Researcher: The target is ribosomal protein S3AE, or a portion of it, with this sequence: MTPTPALRQPCPPGACDCGREALLENADSDARILRLTRAEEKRLLERLENLESLADLEKMQQRIYEQLGLRVAVAPGFNEVRSMRGMAVQIDTLPGLCRKTRQAIPTAIRRALEKRPEIAYSLLNAHDLFRDT

The starting design is a nanobody: EVQLVESGGGVVQPGRSLRLSCAASGFTLSEFHIHWVRQAPGKGLEWIGNILFQGLTLYNPSLKSLVTISRDDSTNTLYLQMNSLRAEDTAIYYCARSLKPFGVADFLHLAYWGKGTLVTVSS

Backbone model:
Amino acid sequence: MTPTPALRQPCPPGACDCGREALLENADSDARILRLTRAEEKRLLERLENLESLADLEKMQQRIYEQLGLRVAVAPGFNEVRSMRGMAVQIDTLPGLCRKTRQAIPTAIRRALEKRPEIAYSLLNAHDLFRDT
Amino acid sequence: EVQLVESGGGVVQPGRSLRLSCAASGFTLSEFHIHWVRQAPGKGLEWIGNILFQGLTLYNPSLKSLVTISRDDSTNTLYLQMNSLRAEDTAIYYCARSLKPFGVADFLHLAYWGKGTLVTVSS
Repeated sequence: MTPTPALRQPCPPGACDCGREALLENADSDARILRLTRAEEKRLLERLENLESLADLEKMQQRIYEQLGLRVAVAPGFNEVRSMRGMAVQIDTLPGLCRKTRQAIPTAIRRALEKRPEIAYSLLNAHDLFRDT
Repeated sequence: EVQLVESGGGVVQPGRSLRLSCAASGFTLSEFHIHWVRQAPGKGLEWIGNILFQGLTLYNPSLKSLVTISRDDSTNTLYLQMNSLRAEDTAIYYCARSLKPFGVADFLHLAYWGKGTLVTVSS
């Protein structure tokens, strides 16, 4: 008997169109996103809200990609110099990723940047140095 | 092998438009952050803009009204459309790719560069 990994439960009827069942039916698909149970999602969001540094952000982006197959990018947005909320956070639209989760992950990252603006300043300074040279 | 090859440069009159191409091989463009960067004679590198894996484009604010970045996934080709060219737009234009398909999208983490294409804007 081989232990089965915990999988995210089905969404309530009509709650989202993530395509969980279609993903499970296709043996060739990457179903790693379904490892993000509701409990794991809560822990992930709490971790992202408490990012410690730019290096910590990059480590979390790596782990999310490796464990879930989910790409997360952070870049200065169009009006980034006016507000920390102007940071562009891009995230995949994968089969199996619920809309609310896709919205919550960028929100958690933006909250972390508000708590530790030095992370955002590190990103902006790297970008600004290239623009001035 | 990862390769980026820019083309479409040449001599162009001020006020005209020009579209540069960046043909990618050895990887799928839509999986990475790709940037356009230029270097004018005697100047440092200047970031023009990028396109992220989801297709979001971000631009240097000073160039935003003059340039458009687009991607054709069927030909694995990146484009830079430049309008209303001025003499100060004379430069070698490069496309460059990030090391990872995710992460912080700035050009300090660019691992692969093309050889560039020269644009000369001359009256």

How does it sit on the target?

Modeller: Every structure here is modelled, and every verdict on binding is a prediction drawn from it, with nothing measured. Residues are numbered sequentially along each chain, without an antibody scheme.

In the binder's CDR3, the backbone of Gly103 and Ala105 pairs with a target strand at Val72 and Val74, while Phe102 and Val104 lie against target helices. In CDR2, Phe53 covers target residues Arg71 to Ala73 and Gln90 to Asp92. The CDR1 backbone hydrogen-bonds to target Arg71, and framework residues meet target His127 and Phe130.

Researcher: What happens with the binder mutations L52Q and A105M?

Modeller: The variant ranks worse than the start, which remains our reference, the best design so far. Binder Leu52 rests against target Gln90, and Ala105 bonds to the backbone of target Val74. Methionine might crowd that pairing, but the variant has no reliable placement and either mutation could be responsible.

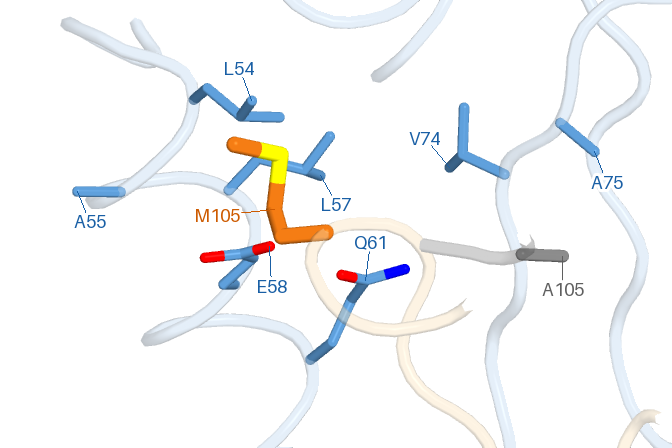
A105M, overlaid on the earlier pose near target Glu58, Gln61 and Val74, with the old side chain gray, the new one orange and target residues blue. Each close-up shows one of several predicted models, with close polar atoms joined by dashes; the discussion ignores those that don't recur across predictions.

Researcher: And L99K, in CDR3?

Modeller: It is predicted to be tolerated, and the reference stays. Neither side chain touches the target steadily, which probably explains the indifference. Elsewhere, binder Gln54 trades a hydrogen bond to target Asp92 for one to the backbone of target Ile91.

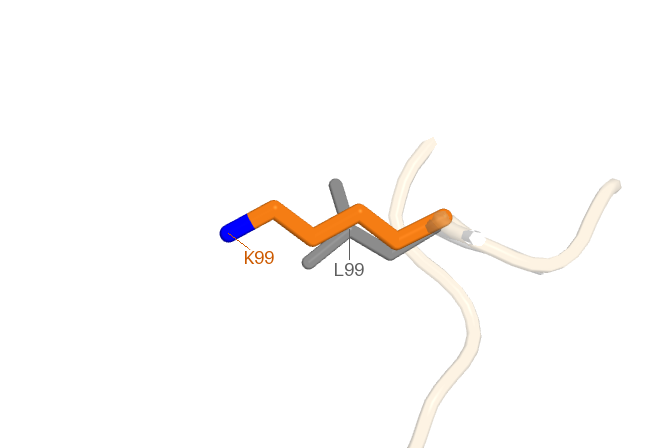
L99K, with no target residue close enough to be drawn.

Researcher: What does F53T do?

Modeller: Computed binding goes down. The binder's phenylalanine spans two target strands, around Ala73 and Gln90. Small, polar threonine presumably cannot cover that surface, though its position is uncertain.

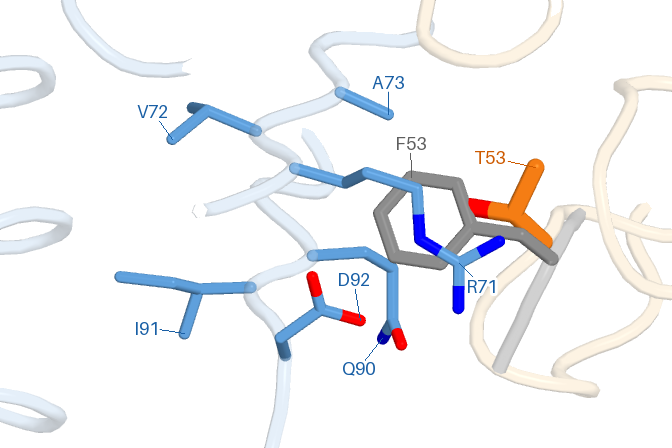
F53T, overlaid on the earlier pose near target Arg71, Ala73, Gln90 and Asp92.

Researcher: How about L52K, next door?

Modeller: It is predicted to bind more weakly. A flexible, charged side chain replaces the compact leucine beside target Gln90. Burying that charge could be costly, but there is no dependable pose to confirm it.

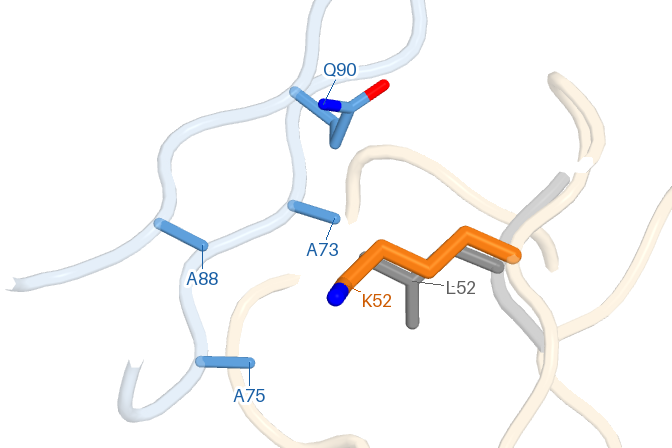
L52K, overlaid on the earlier pose near target Ala73, Ala75, Ala88 and Gln90.

Researcher: And L52I together with F53I?

Modeller: That variant ranks worse, and its docking is uncertain. Both positions stay hydrophobic, so greasiness alone seems insufficient around target Ala73 and Gln90. Isoleucine branches close to the backbone and has no flat face, which may fit poorly.

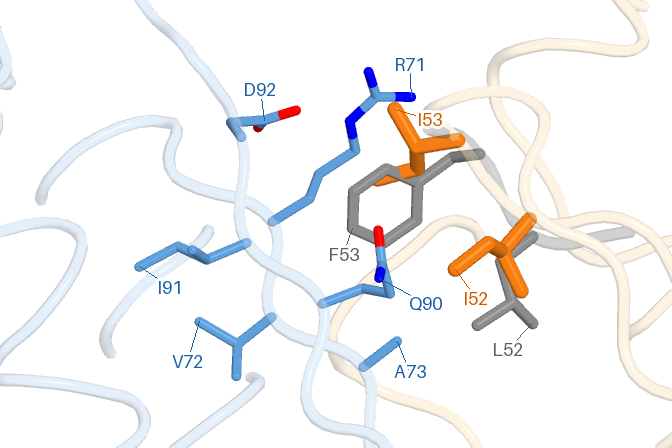
L52I and F53I, overlaid on the earlier pose near target Arg71, Ala73 and Gln90.

Researcher: What about F107M with L108R, in CDR3?

Modeller: The pair is predicted to bind far more tightly and becomes the reference. Binder Met107 keeps the phenylalanine's contact with target Phe130. Binder Arg108 still lies against target Ala126, as leucine does, and adds a salt bridge to target Glu58. Arginine offers both a hydrocarbon stem and a charged tip, a plausible source of the gain, although neither mutation is seen alone. The gain comes despite binder Ser30 losing its bond to target Arg71, and binder Phe53 its contact with target Val72.

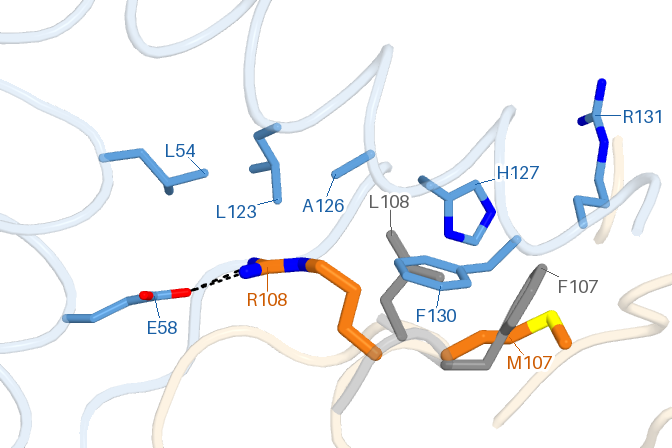
F107M and L108R, with target Glu58, Ala126, His127 and Phe130.

Researcher: On that background, how does G103F fare?

Modeller: It ranks far worse. The binder's glycine makes backbone hydrogen bonds to target Gln61, Val72 and Val74. Phenylalanine loses them and only grazes target Glu58, and the pose shifts. Such a close backbone approach apparently leaves no room for a ring.

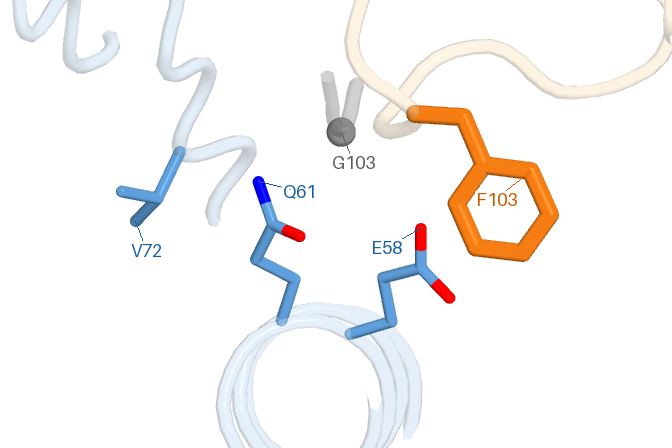
G103F, with target Glu58, Gln61 and Val72.

Researcher: What comes of L52V with F53Y?

Modeller: Computed binding goes down sharply, and the complex cannot be modelled with confidence. Valine shortens the side chain facing target Gln90, while tyrosine adds a hydroxyl that needs space and a partner. Either could disturb the fit.

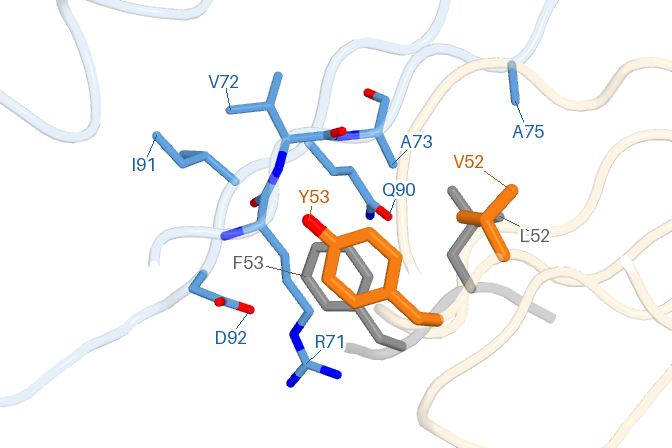
L52V and F53Y, with target Arg71, Ala73, Ala75, Gln90 and Asp92.

Researcher: And Q54E?

Modeller: It ranks about the same and is not carried forward. Glutamate keeps the contacts with target Gln90, Asp92 and Thr93, and adds a hydrogen bond to the Thr93 backbone. It also puts negative charge near target Asp92, so the effects may cancel.

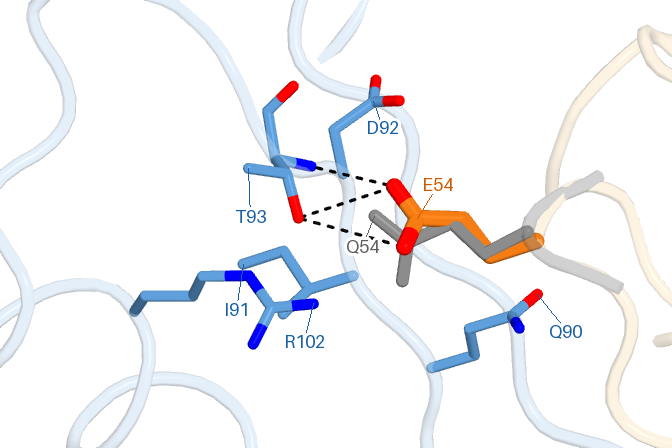
Q54E, with target Gln90, Asp92 and Thr93.

Researcher: What does F53I do by itself?

Modeller: It is predicted to be damaging. Isoleucine retains target Arg71 but gives up Ala73, Gln90, Ile91 and Asp92. Binder Glu31 and Leu52 lose contacts too. This supports the idea that the patch needs the breadth of a ring.

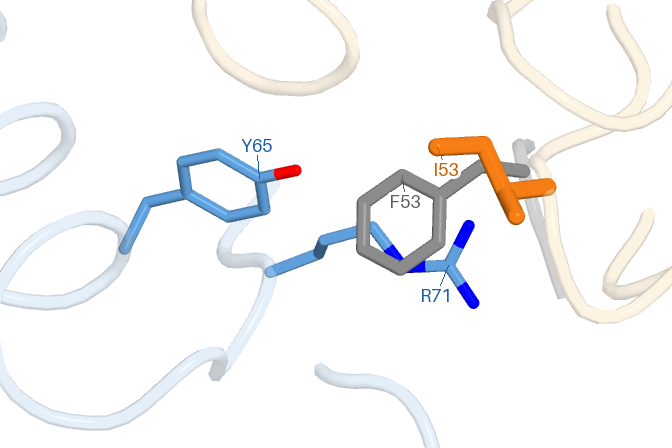
F53I, with the old binder overlaid on the new pose near target Tyr65 and Arg71.

Researcher: How about G103T?

Modeller: The variant is predicted to bind far worse, with no trustworthy pose. Threonine is much smaller than phenylalanine, so even modest bulk seems to obstruct the pairing with target Val72 and Val74. Glycine's backbone flexibility may matter as well.

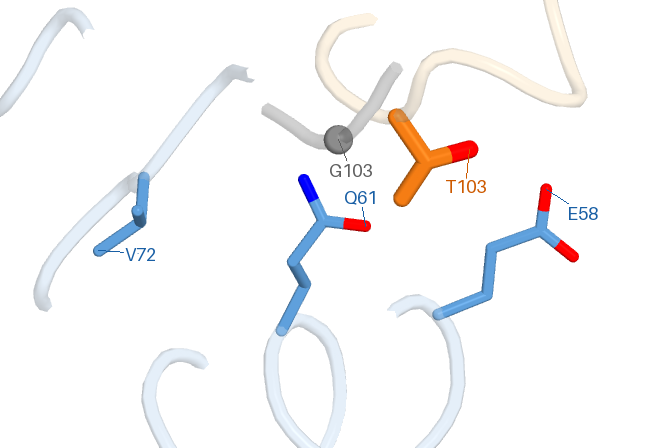
G103T, with target Glu58, Gln61 and Val72.

Researcher: And F102Y?

Modeller: It ranks better and joins the reference. Both rings lie against target Gln61, Gln62, Tyr65 and Arg71. Elsewhere, binder Leu52 and Leu58 gain contact with target Ala75, while binder Lys100 loses its hydrogen bond to target Gln62. A hydroxyl may suit these polar surroundings, but the ring's own contacts do not explain the gain.

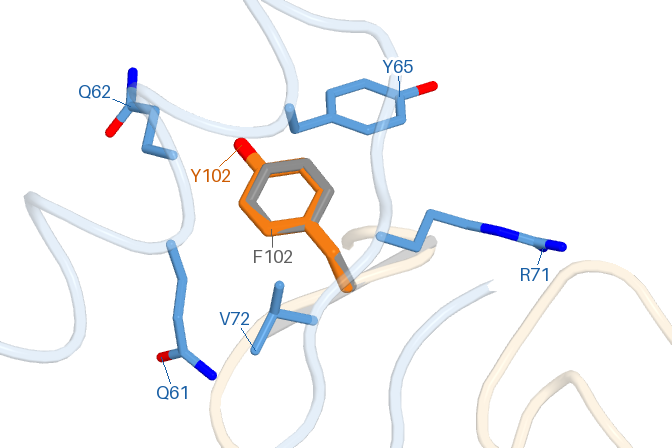
F102Y, with target Gln61, Gln62, Tyr65 and Arg71.

Researcher: What happens with V104W and H109K?

Modeller: Together they are predicted to be very damaging. In the reference, binder Val104 fits against target Glu58 and Leu123, and binder His109 hydrogen-bonds to that same glutamate. Tryptophan may be too large, or lysine may miss the histidine's geometry. The variant's placement is unresolved, and the two effects cannot be separated.

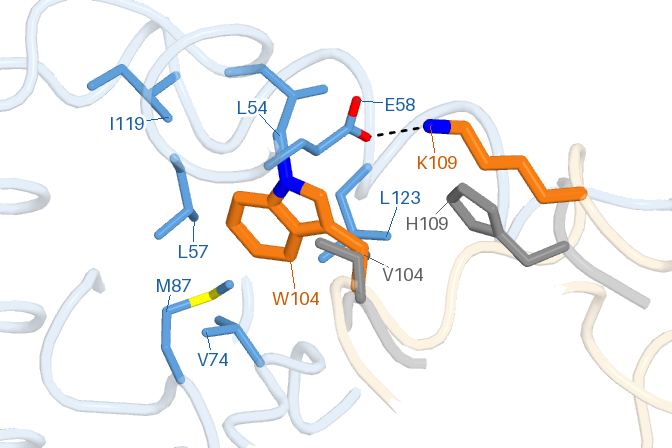
V104W and H109K, with target Leu54, Glu58, Val74 and Leu123.

Researcher: How does F53E compare?

Modeller: It ranks far worse, again without a reliable pose. Glutamate removes the ring and would bring negative charge toward target Asp92. Lost packing and repulsion probably outweigh any attraction to target Arg71.

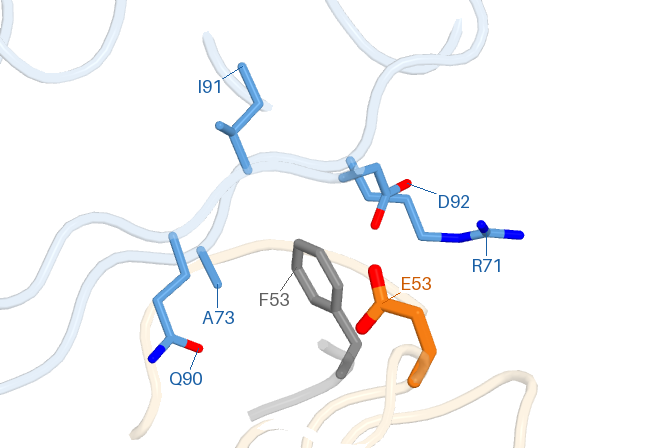
F53E, with target Arg71, Ala73, Gln90 and Asp92.

Researcher: What about H33F, in CDR1?

Modeller: Computed binding goes up, making this the reference. Histidine only brushes target Ala73, whereas phenylalanine settles against it, and a nonpolar ring plausibly suits that methyl group better. Binder Phe53 also regains target Val72 and makes a backbone hydrogen bond to target Gln90, although binder Leu52 loses touch with target Ala75 and Gln90.

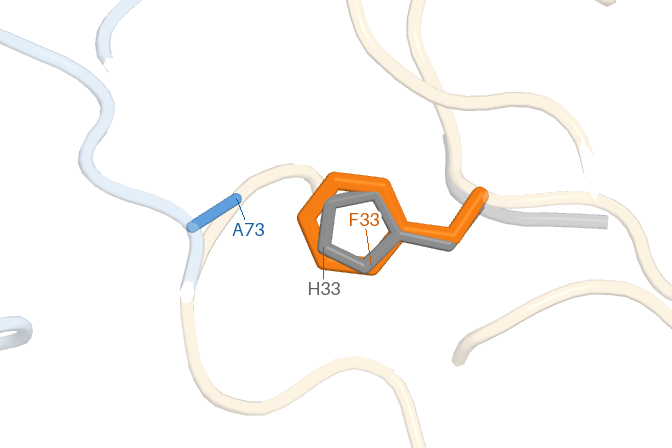
H33F, with target Ala73.

Researcher: And Y102F, with Phe33 now in the binder?

Modeller: Predicted binding is essentially unchanged, so Tyr102 stays. The ring keeps the same target neighbours, and binder Lys100 recovers its hydrogen bond to target Gln62. The hydroxyl's earlier advantage may therefore depend on the background.

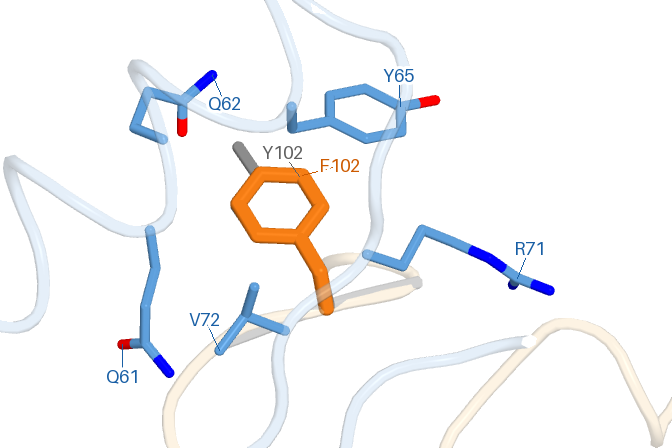
Y102F, with target Gln61, Gln62, Tyr65 and Arg71.

Researcher: What does H109R do?

Modeller: It is predicted to bind far more weakly. Arginine turns the hydrogen bond with target Glu58 into a salt bridge, so the local contact does not explain the drop. Farther away, binder Leu56, Thr57 and Leu58 lose contacts with target Arg82, Asn79 and Gly77, respectively, while the framework gains contact with target Phe78. Accommodating the longer side chain may unsettle that side of the interface.

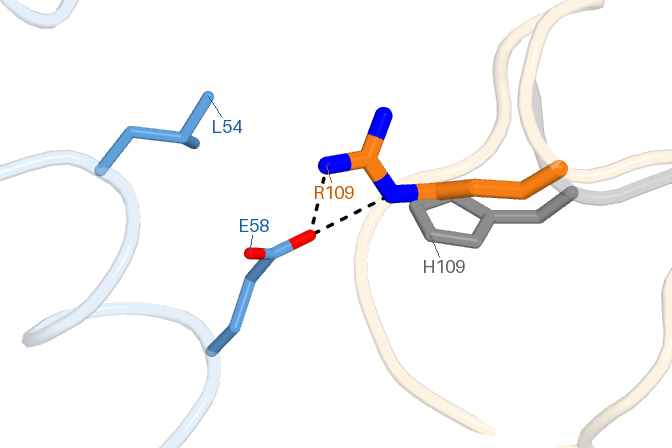
H109R, with target Leu54 and Glu58.

Researcher: And K100G?

Modeller: That variant ranks far worse. Lysine only skims target Gln62, and glycine has no lasting contact, which seems too small a difference for the result. Binder Trp47, Leu56 and Thr57 also lose contacts with target Gly77, Arg82 and Asn79. Glycine may loosen CDR3 and alter how the nanobody sits.

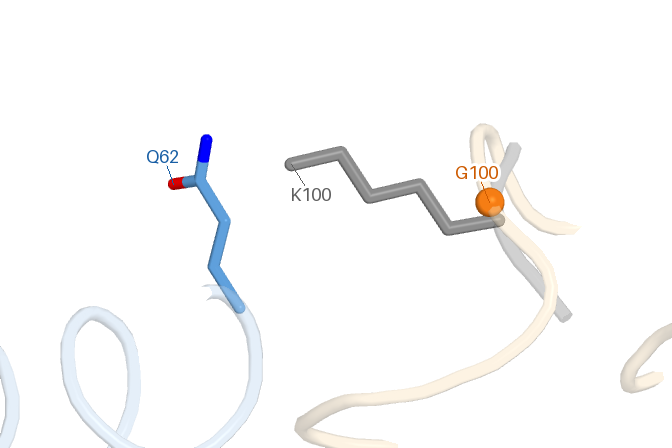
K100G, with target Gln62.

Researcher: Which design ranks best overall?

Modeller: The one carrying H33F, F102Y, F107M and L108R. It is predicted to bind far better than the start, and its interface is modelled with confidence.

Its sequence is: EVQLVESGGGVVQPGRSLRLSCAASGFTLSEFFIHWVRQAPGKGLEWIGNILFQGLTLYNPSLKSLVTISRDDSTNTLYLQMNSLRAEDTAIYYCARSLKPYGVADMRHLAYWGKGTLVTVSS

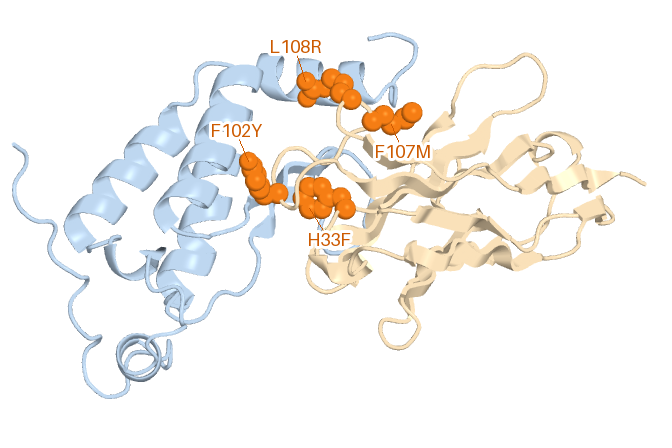
The whole final complex, with the target pale blue, the binder pale orange and the side chains that differ from the start as orange spheres.

Researcher: What does this target want from a binder?

Modeller: The predictions favor a CDR3 backbone paired with target Val72 and Val74, using glycine at binder position 103 with alanine retained at 105. Beside it, either tyrosine or phenylalanine at 102 serves against the target helix bearing Tyr65. Around target Glu58, the favored binder arrangement is compact Val104, hydrogen-bonding His109 and salt-bridging Arg108, accompanied by Met107.

On the target's strands, they favor phenylalanine at binder position 53 for broad coverage, and another at 33 against target Ala73. Binder residues 56 to 59 hold the target loop around Phe78 and Asn79. Leucine is the safest choice at binder position 52, though only its replacement by lysine is seen in isolation.

In the binder, the predictions argue against added bulk at 103, a small, branched or acidic residue at 53, glycine at 100, and the combinations L52V with F53Y and V104W with H109K. They also disfavor arginine at 109, where a new salt bridge comes with lost contacts elsewhere, so a charge pair should be judged by how the whole interface fits.